Engineer: The target is a class I SAM-dependent methyltransferase from Phyllobacteriaceae, or possibly one domain of it: MSQRSFETRSGDVKSRNYDAVASFYELLANAYSFGLIRRAKMIEFKYLKPGQRVLYLGVGSGEEAVAAARKGLEVTALDLSSAMIERLRARLARKGLSAELIVGDALLHQPREAYDAVCGNYFFNVFGPADMPLVLRHAIGLVKPGGRLMVADMAPPPGGLRGLLTWSYLKFGLSFFWLLRLASQHPIYDFRLYGEREGLTTEAVRDFGLRKLGMPLYRTVVMRRPETA

The starting minibinder is: SDSDDKNIRDIVEFLKMVIRKFDPGNDELIRIVESYGNGVSLKSVLSRAISYYKKNPDNPVAAFVAQYFFLLWLTQDDD

The two are predicted to dock like this:
């Protein structure tokens, strides 16, 4: 009783401290990106209608899952972190909203029904070049024929001086947030290219960045799974 | 939109945290930042931040706030 109760109580205090720290880091990430990280996620709602089934992979803090539930979507949110899922559960409960919440590995997810859309926002980048295509292919398999895969992530840097500046911004951000334990170091992928290699058709590409300088920083790719896949 | 409004609130709160931490008691700089949250256009807020920095050129927090709004302005499509 004493040792286990004390450790559990200490864990509860650490959990509340993580919640406060997580809220601060969410604000810091949004401010660092001039709100572009959020805008890249939220543009996806232009391609969704109330009643559609949507899956969020690596949902994290779950801003878009909450917004999706509020918009009348049938939301499934998946993350490896039980702490992230429990935080999202509490956010949904406070707002009188519901979603299917899954603690698990995306590669092991086998729903009874495919989704109208699968969203991987800042999710696929956690996988190295050997693993990322496998995870992406699995996610595509969760999309209904004629449905959508949508990916918000860092934009591939342009060439030349603008590319060097873009790369420096993105690398500094990854390194800074890595030190704060908010993000892992990860590669920057061209998800349009990878999705097309898997047989998807590009419906839209939306860039967010220092537009007056031609420096895309974040990109949302919207892709369609063929009707006869 | 709701997404844009939340971004504005997050930006305002972040900049107020910086001011309170590194230039405590600077109510004028706080008011400039808060005006963005109250619907003042980004161009006007940037102009006010630059003007404040010009009057206070040795203040590194004023410089940071002006630089932040300038970079934010660079992300916009409108003129």
């Amino acid at each position: 009783m004493s040792q286990r109760s004390f450790e559990t109580r200490s864990g509860d205090v650490k959990s509340r401290n993580y919640d406060a720290v997580a809220s601060f880091y969410e604000l810091l990430a949004n401010a660092y990106s001039f709100g572009l990280i959020r805008r890249a996620k939220m543009i996806e709602f232009k391609y969704l209608k109330p009643g559609q089934r949507v899956l969020y992979l690596g949902v994290g803090s779950g801003e878009e899952a909450v917004a999706a539930a509020r918009k009348g979507l049938e939301v499934t949110a998946l993350d490896l972190s039980s702490a992230m899922i429990e935080r999202l559960r509490a956010r949904l409960a406070r707002k009188g909203l519901s979603a299917e919440l899954i603690v698990g590995d995306a590669l092991l997810h086998q729903p009874r029904e495919a989704y109208d859309a699968v969203c991987g926002n800042y999710f696929f980048n956690v996988f190295g070049p050997a693993d990322m295509p496998l995870v992406l292919r699995h996610a595509i398999g969760l999309v209904k024929p004629g449905g959508r895969l949508m990916v918000a992530d860092m934009a591939p840097p342009p060439g030349g001086l603008r590319g060097l500046l873009t790369w420096s911004y993105l690398k500094f951000g990854l390194s800074f947030f890595w030190l704060l334990r908010l993000a892992s170091q990860h590669p920057i992928y061209d998800f349009r290219l990878y999705g097309e290699r898997e047989g998807l058709t590009t419906e839209a590409v939306r860039d967010f960045g220092l537009r007056k300088l031609g420096m895309p920083l974040y990109r949302t790719v919207v892709m369609r799974r063929p009707e006869t896949a | 939109s709701d997404s844009d409004d939340k971004n504005i609130r997050d930006i305002v709160e972040f900049l107020k945290m910086v001011i309170r931490k590194f230039d405590p008691g600077n109510d004028e700089l706080i008011r400039i930042v808060e005006s963005y949250g109250n619907g003042v256009s980004l161009k006007s807020v940037l102009s006010r931040a630059i003007s404040y920095y010009k009057k206070n050129p040795d203040n590194p927090v004023a410089a940071f706030v002006a630089q932040y709004f300038f970079l934010l302005w660079l992300t916009q499509d409108d003129d």

Analyst: Every structure and every effect on binding here comes from computation, not experiment.

Engineer: The first design combines D4N, D10S, E13Y and L74Y. On the target, D4 grazes R39, D10 bonds to N30 and R38, and E13 rests on L27. L74 contacts L210, K212 and L213, with backbone hydrogen bonds to R211 and K212.

Analyst: Predicted affinity falls, and no reliable pose emerges. Losing D10's salt bridge to R38 may matter, but the mutations can't be separated. The starting sequence remains the template, our best so far.

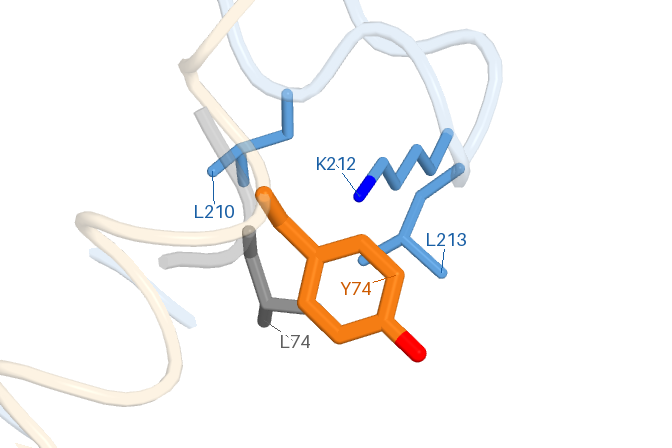
L74Y beside target L210, K212 and L213, with the old side chain gray, the new one orange and target residues blue. Throughout, dashed lines are the polar contacts of just the one model drawn; the discussion ignores those that don't recur across predictions.

Engineer: What about D10N, F14L, Y68D and L71I? Besides D10's polar contacts, F14 covers target L27, L28 and A31, while Y68 and L71 meet target F34. Y68 also hydrogen-bonds to target A31's backbone.

Analyst: That underperforms in silico, with the placement uncertain. Trading aromatic rings for a smaller leucine and a charged aspartate probably suits this hydrophobic surface poorly.

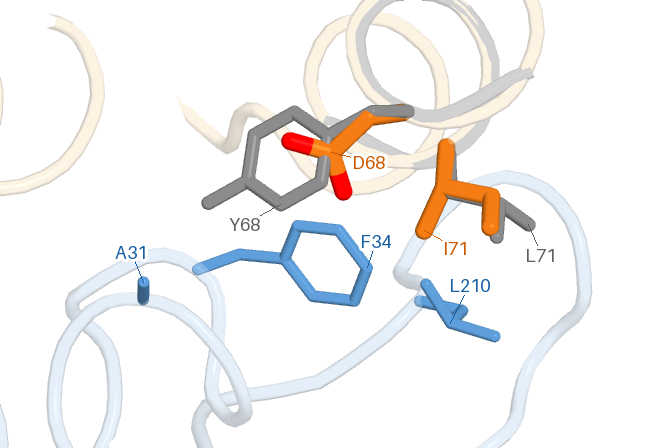
L71I and Y68D, overlaid on the template's pose, near target A31, F34 and L210.

Engineer: Next are D4Y, K6H, L72M and D77Q. D4 is near target R39, K6 touches target R38 and pairs with E63, L72 meets target F34, and D77 pairs with target R211.

Analyst: The set is predicted to impair binding and gives no trustworthy complex. Removing acids near target arginines could contribute.

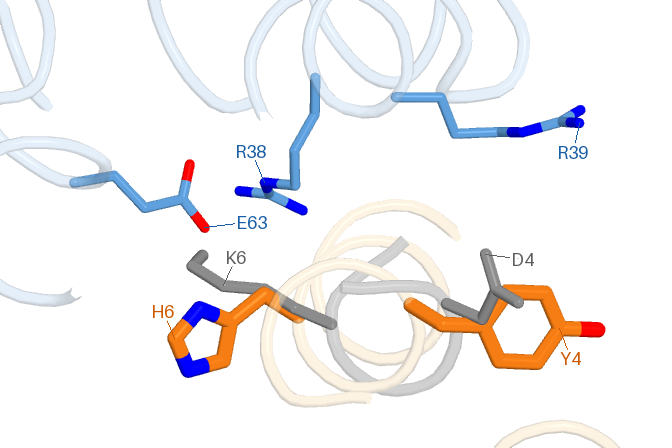
K6H and D4Y with target R38, R39 and E63.

Engineer: And D4E, L72E, T75S and D77N? D4, L72 and D77 face target R39, F34 and R211 again, while T75 nestles against target F34, L36 and G209.

Analyst: It comes out behind in the prediction, without a settled pose. Plausibly, a charge beside F34 and the loss of threonine's methyl weaken hydrophobic packing.

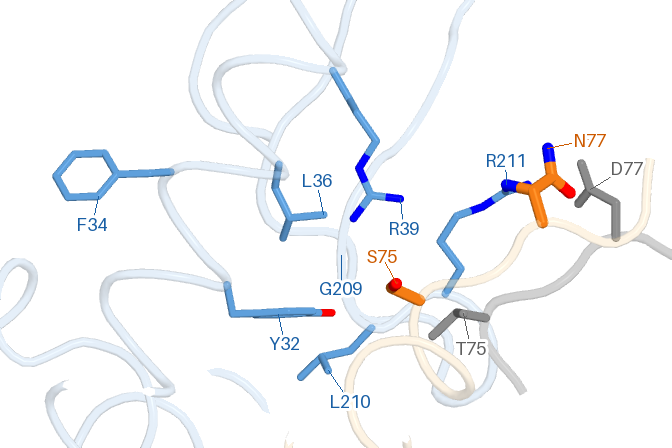
T75S and D77N among target F34, L36, G209 and R211.

Engineer: How do D10N, F14V, L72M and D78W fare? The first three positions contact target R38, L27 and F34 respectively, among others, and D78 brushes target K212.

Analyst: They are predicted to be deleterious, and the binding mode is unresolved. Asparagine cannot form a salt bridge and valine covers less than phenylalanine, though neither is tested alone.

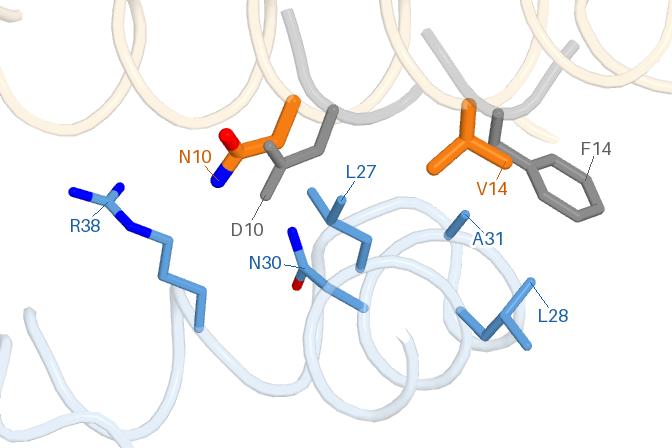
F14V and D10N facing target L27, L28, N30, A31 and R38.

Engineer: Now take D4E, V12T, I19T and L42V. D4 only skims target R39, and the others have no lasting target contact.

Analyst: Predicted affinity rises, and this becomes the template. E4 lies against R39 and forms a salt bridge, likely thanks to its longer reach. Binder I11 also gains contact with target F34, while K6 nears the like-charged target R91. The other mutations still make no steady contact but could act through the fold, so E4 can't take sole credit.

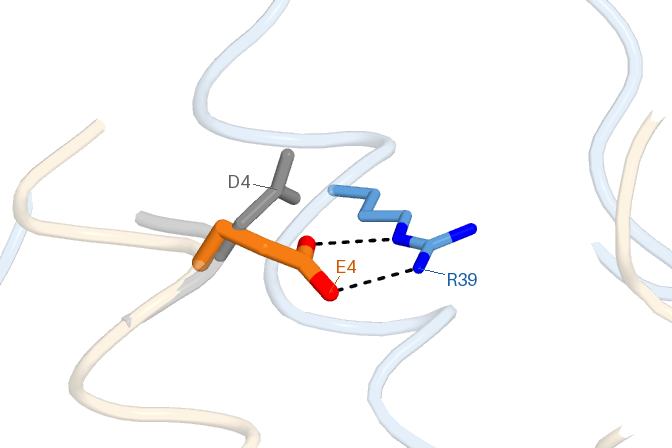
D4E next to target R39.

Engineer: What does L72P do alone? The leucine sits against target F34.

Analyst: Predicted affinity falls sharply, and no credible pose remains. Proline lacks a backbone amide hydrogen and probably distorts the fourth helix, which carries much of the interface.

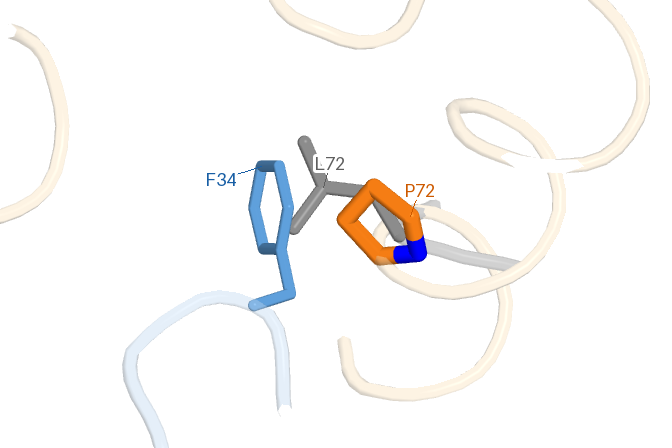
L72P beside target F34.

Engineer: Consider E4D, L72A and W73M. These residues lean on target R39, F34 and K212, respectively.

Analyst: The design underperforms in silico. D4 keeps the salt bridge but loses the packing, A72 still touches F34, and M73 lets go of K212. Target L210 shifts its contact from L74 to T75, and K6 loses target E63. Smaller side chains probably leave a looser fit.

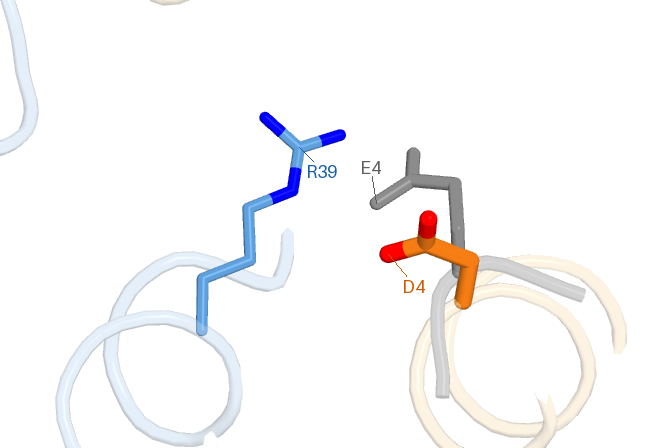
E4D next to target R39.

Engineer: What of Y68L, L74G and D77E? Y68 holds target A31 and F34, L74 lies along target residues 210 to 213, and D77 pairs with target R211.

Analyst: They are predicted to be strongly deleterious, with no dependable placement. Leucine lacks tyrosine's hydrogen-bonding hydroxyl and glycine has no side chain to pack, so two anchors may go at once.

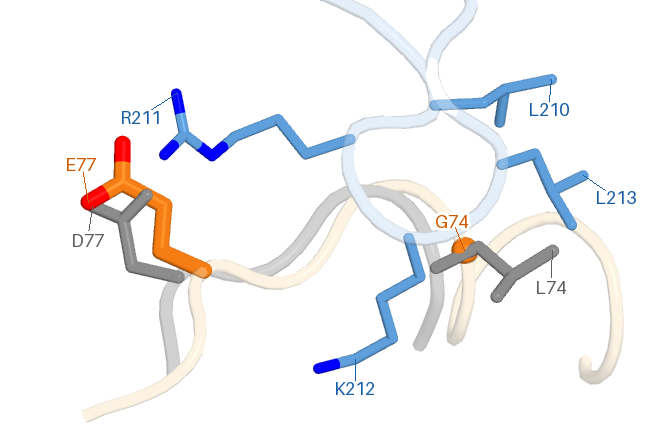
L74G and D77E along target L210, R211, K212 and L213.

Engineer: How about N7Q? The asparagine fits against target G35 and R38, hydrogen-bonding to G35's backbone and to R38.

Analyst: It is predicted to impair binding. Q7 touches G35 and R39 but makes neither hydrogen bond. Binder S3 picks up bonds to R38, while E4 loses its salt bridge to R39. The extra methylene probably pushes the amide out of position.

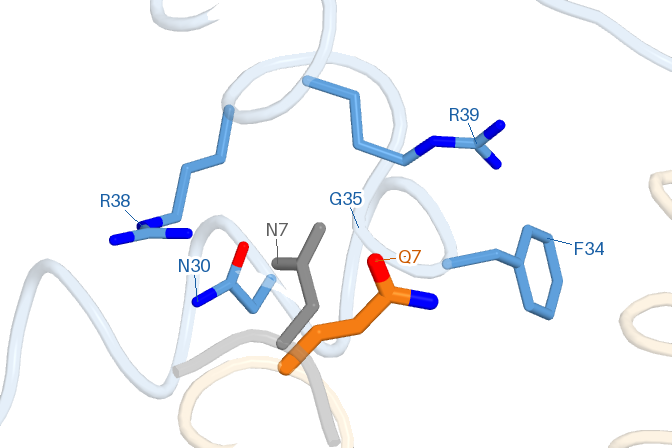
N7Q near target G35, R38 and R39.

Engineer: And S3V? The serine touches target R38 and M42.

Analyst: This comes out ahead in the prediction and is the new template. V3 keeps both contacts and adds R39. Its methyl groups likely suit methionine and the aliphatic stems of the arginines. Binder K6 loses its salt bridge to target E63, but also moves away from the positive charges of target R38 and R91.

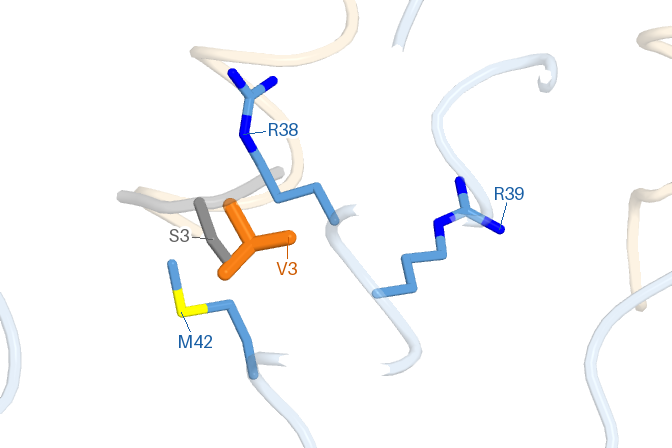
S3V with target R38, R39 and M42.

Engineer: Next come E4Q, E13D, Y68W and L72K. E4 pairs with target R39, E13 rests on target L27, and Y68 and L72 share target F34, with Y68 also bonding to A31.

Analyst: Predicted affinity drops steeply, and the pose is undetermined. A bulkier ring and a new charge around F34 are plausible causes, as is the neutralized acid.

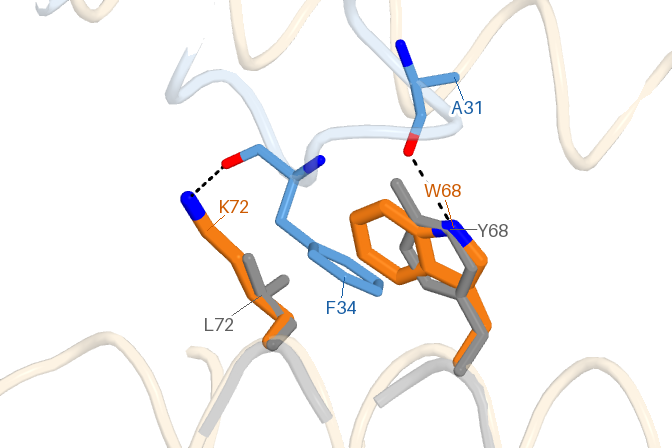
Y68W and L72K near target A31 and F34.

Engineer: What about L74F? Leucine contacts target L210, K212 and L213, and its backbone bonds to R211 and K212.

Analyst: The mutation is predicted to be deleterious. F74 retains K212 and L213 but loses L210 and the backbone hydrogen bonds, and binder Q76 loses its bond to K212. The ring may prevent the two backbones from lining up.

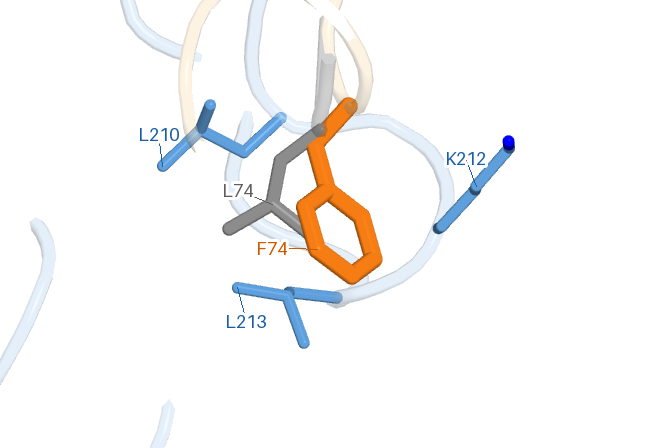
L74F beside target L210, K212 and L213.

Engineer: And L72I, where leucine meets target F34?

Analyst: It comes out behind in the prediction. I72 still touches F34, and binder D77 even gains a backbone hydrogen bond to target K212, so the contacts don't explain it. Beta-branched isoleucine may sit less comfortably in the helix.

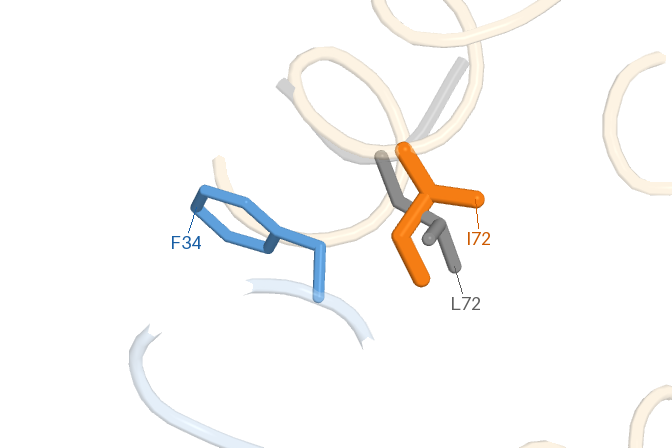
L72I beside target F34.

Engineer: Take N7L, Y68V and T75D. N7 hydrogen-bonds to target G35 and R38, Y68 to target A31, and T75 rests against target F34 and L36.

Analyst: That underperforms badly in silico, leaving no convincing complex. Leucine and valine cannot make those side-chain hydrogen bonds, and aspartate brings charge to a hydrophobic spot. Any of these could be responsible.

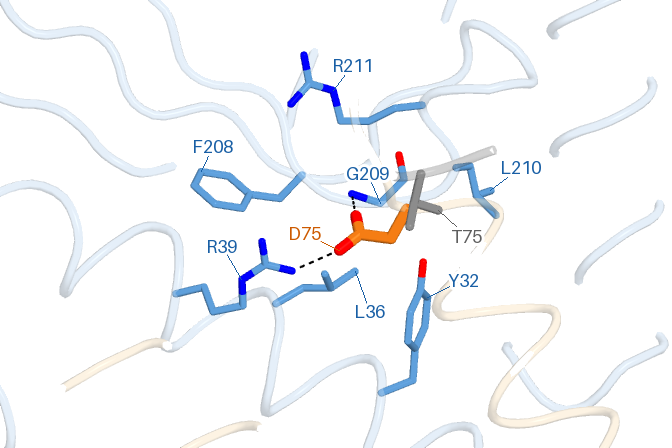
T75D among target Y32, L36, R39 and G209.

Engineer: What happens with E13I, Q67L and D78P? E13 lies on target L27, Q67 has no persistent target contact, and D78 now forms a salt bridge with target K212.

Analyst: They are predicted to improve binding greatly, and all are kept. I13 stays on L27, probably a better partner for it than a charged glutamate. L67 still makes no steady contact, and P78 only grazes K212, whose backbone hydrogen bond passes from binder Q76 to D77. Proline might stiffen the tail, but no mutation is isolated.

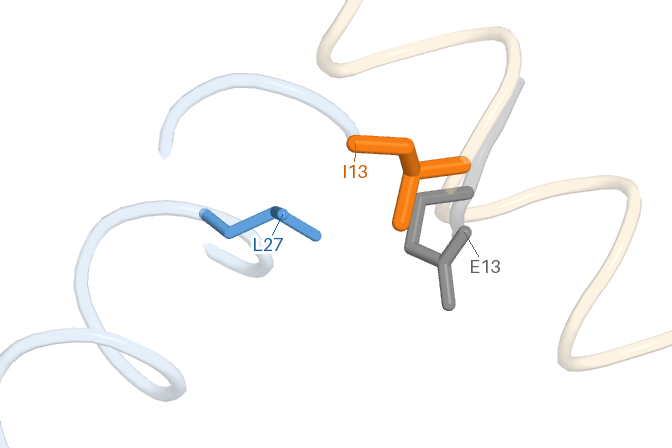
E13I against target L27.

Engineer: Which design is best overall?

Analyst: That one, carrying S3V, D4E, V12T, E13I, I19T, L42V, Q67L and D78P. Its modelled interface is confident, and its predicted affinity is far above the start's. Its sequence is: SDVEDKNIRDITIFLKMVTRKFDPGNDELIRIVESYGNGVSVKSVLSRAISYYKKNPDNPVAAFVALYFFLLWLTQDPD

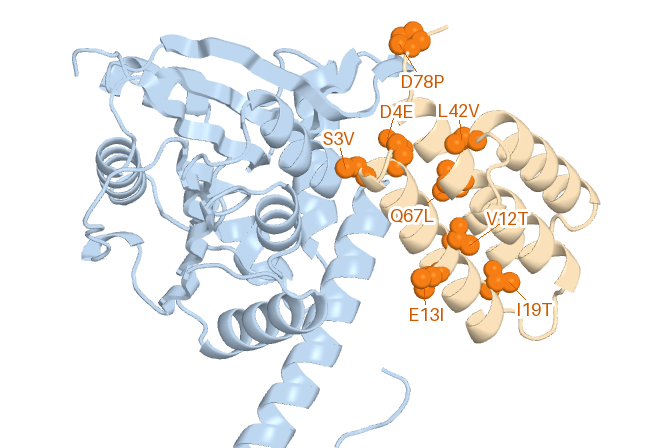
The final complex, with the target pale blue, the binder pale orange and side chains that differ from the start as orange spheres.

Engineer: So what does this target want from a binder?

Analyst: The predictions favor hydrophobic cover with precisely placed polar groups. Binder I13, F14 and M17 cover the target helix bearing F24, L27, L28 and A31. Binder I11, Y68, L71, L72 and T75 surround target F34, with Y68 also bonding to A31's backbone. Leucine is preferred at binder 72 and 74, even over other hydrophobic residues, and L74 pairs its backbone with target R211 and K212, beside binder W73.

At the polar edges, the predictions favor valine at binder 3 against target M42 and the nearby arginines, a short amide at 7 for target G35 and R38, and aspartates at 10 and 77 for target R38 and R211. Binder E4 is less certain, since its contact with R39 does not persist in the final model.

They disfavor proline at binder 72, a longer amide at 7 and a ring at 74. Charges around target F34, a smaller residue at binder 14 and replacing Y68 also look risky, though that evidence comes only from combined mutations.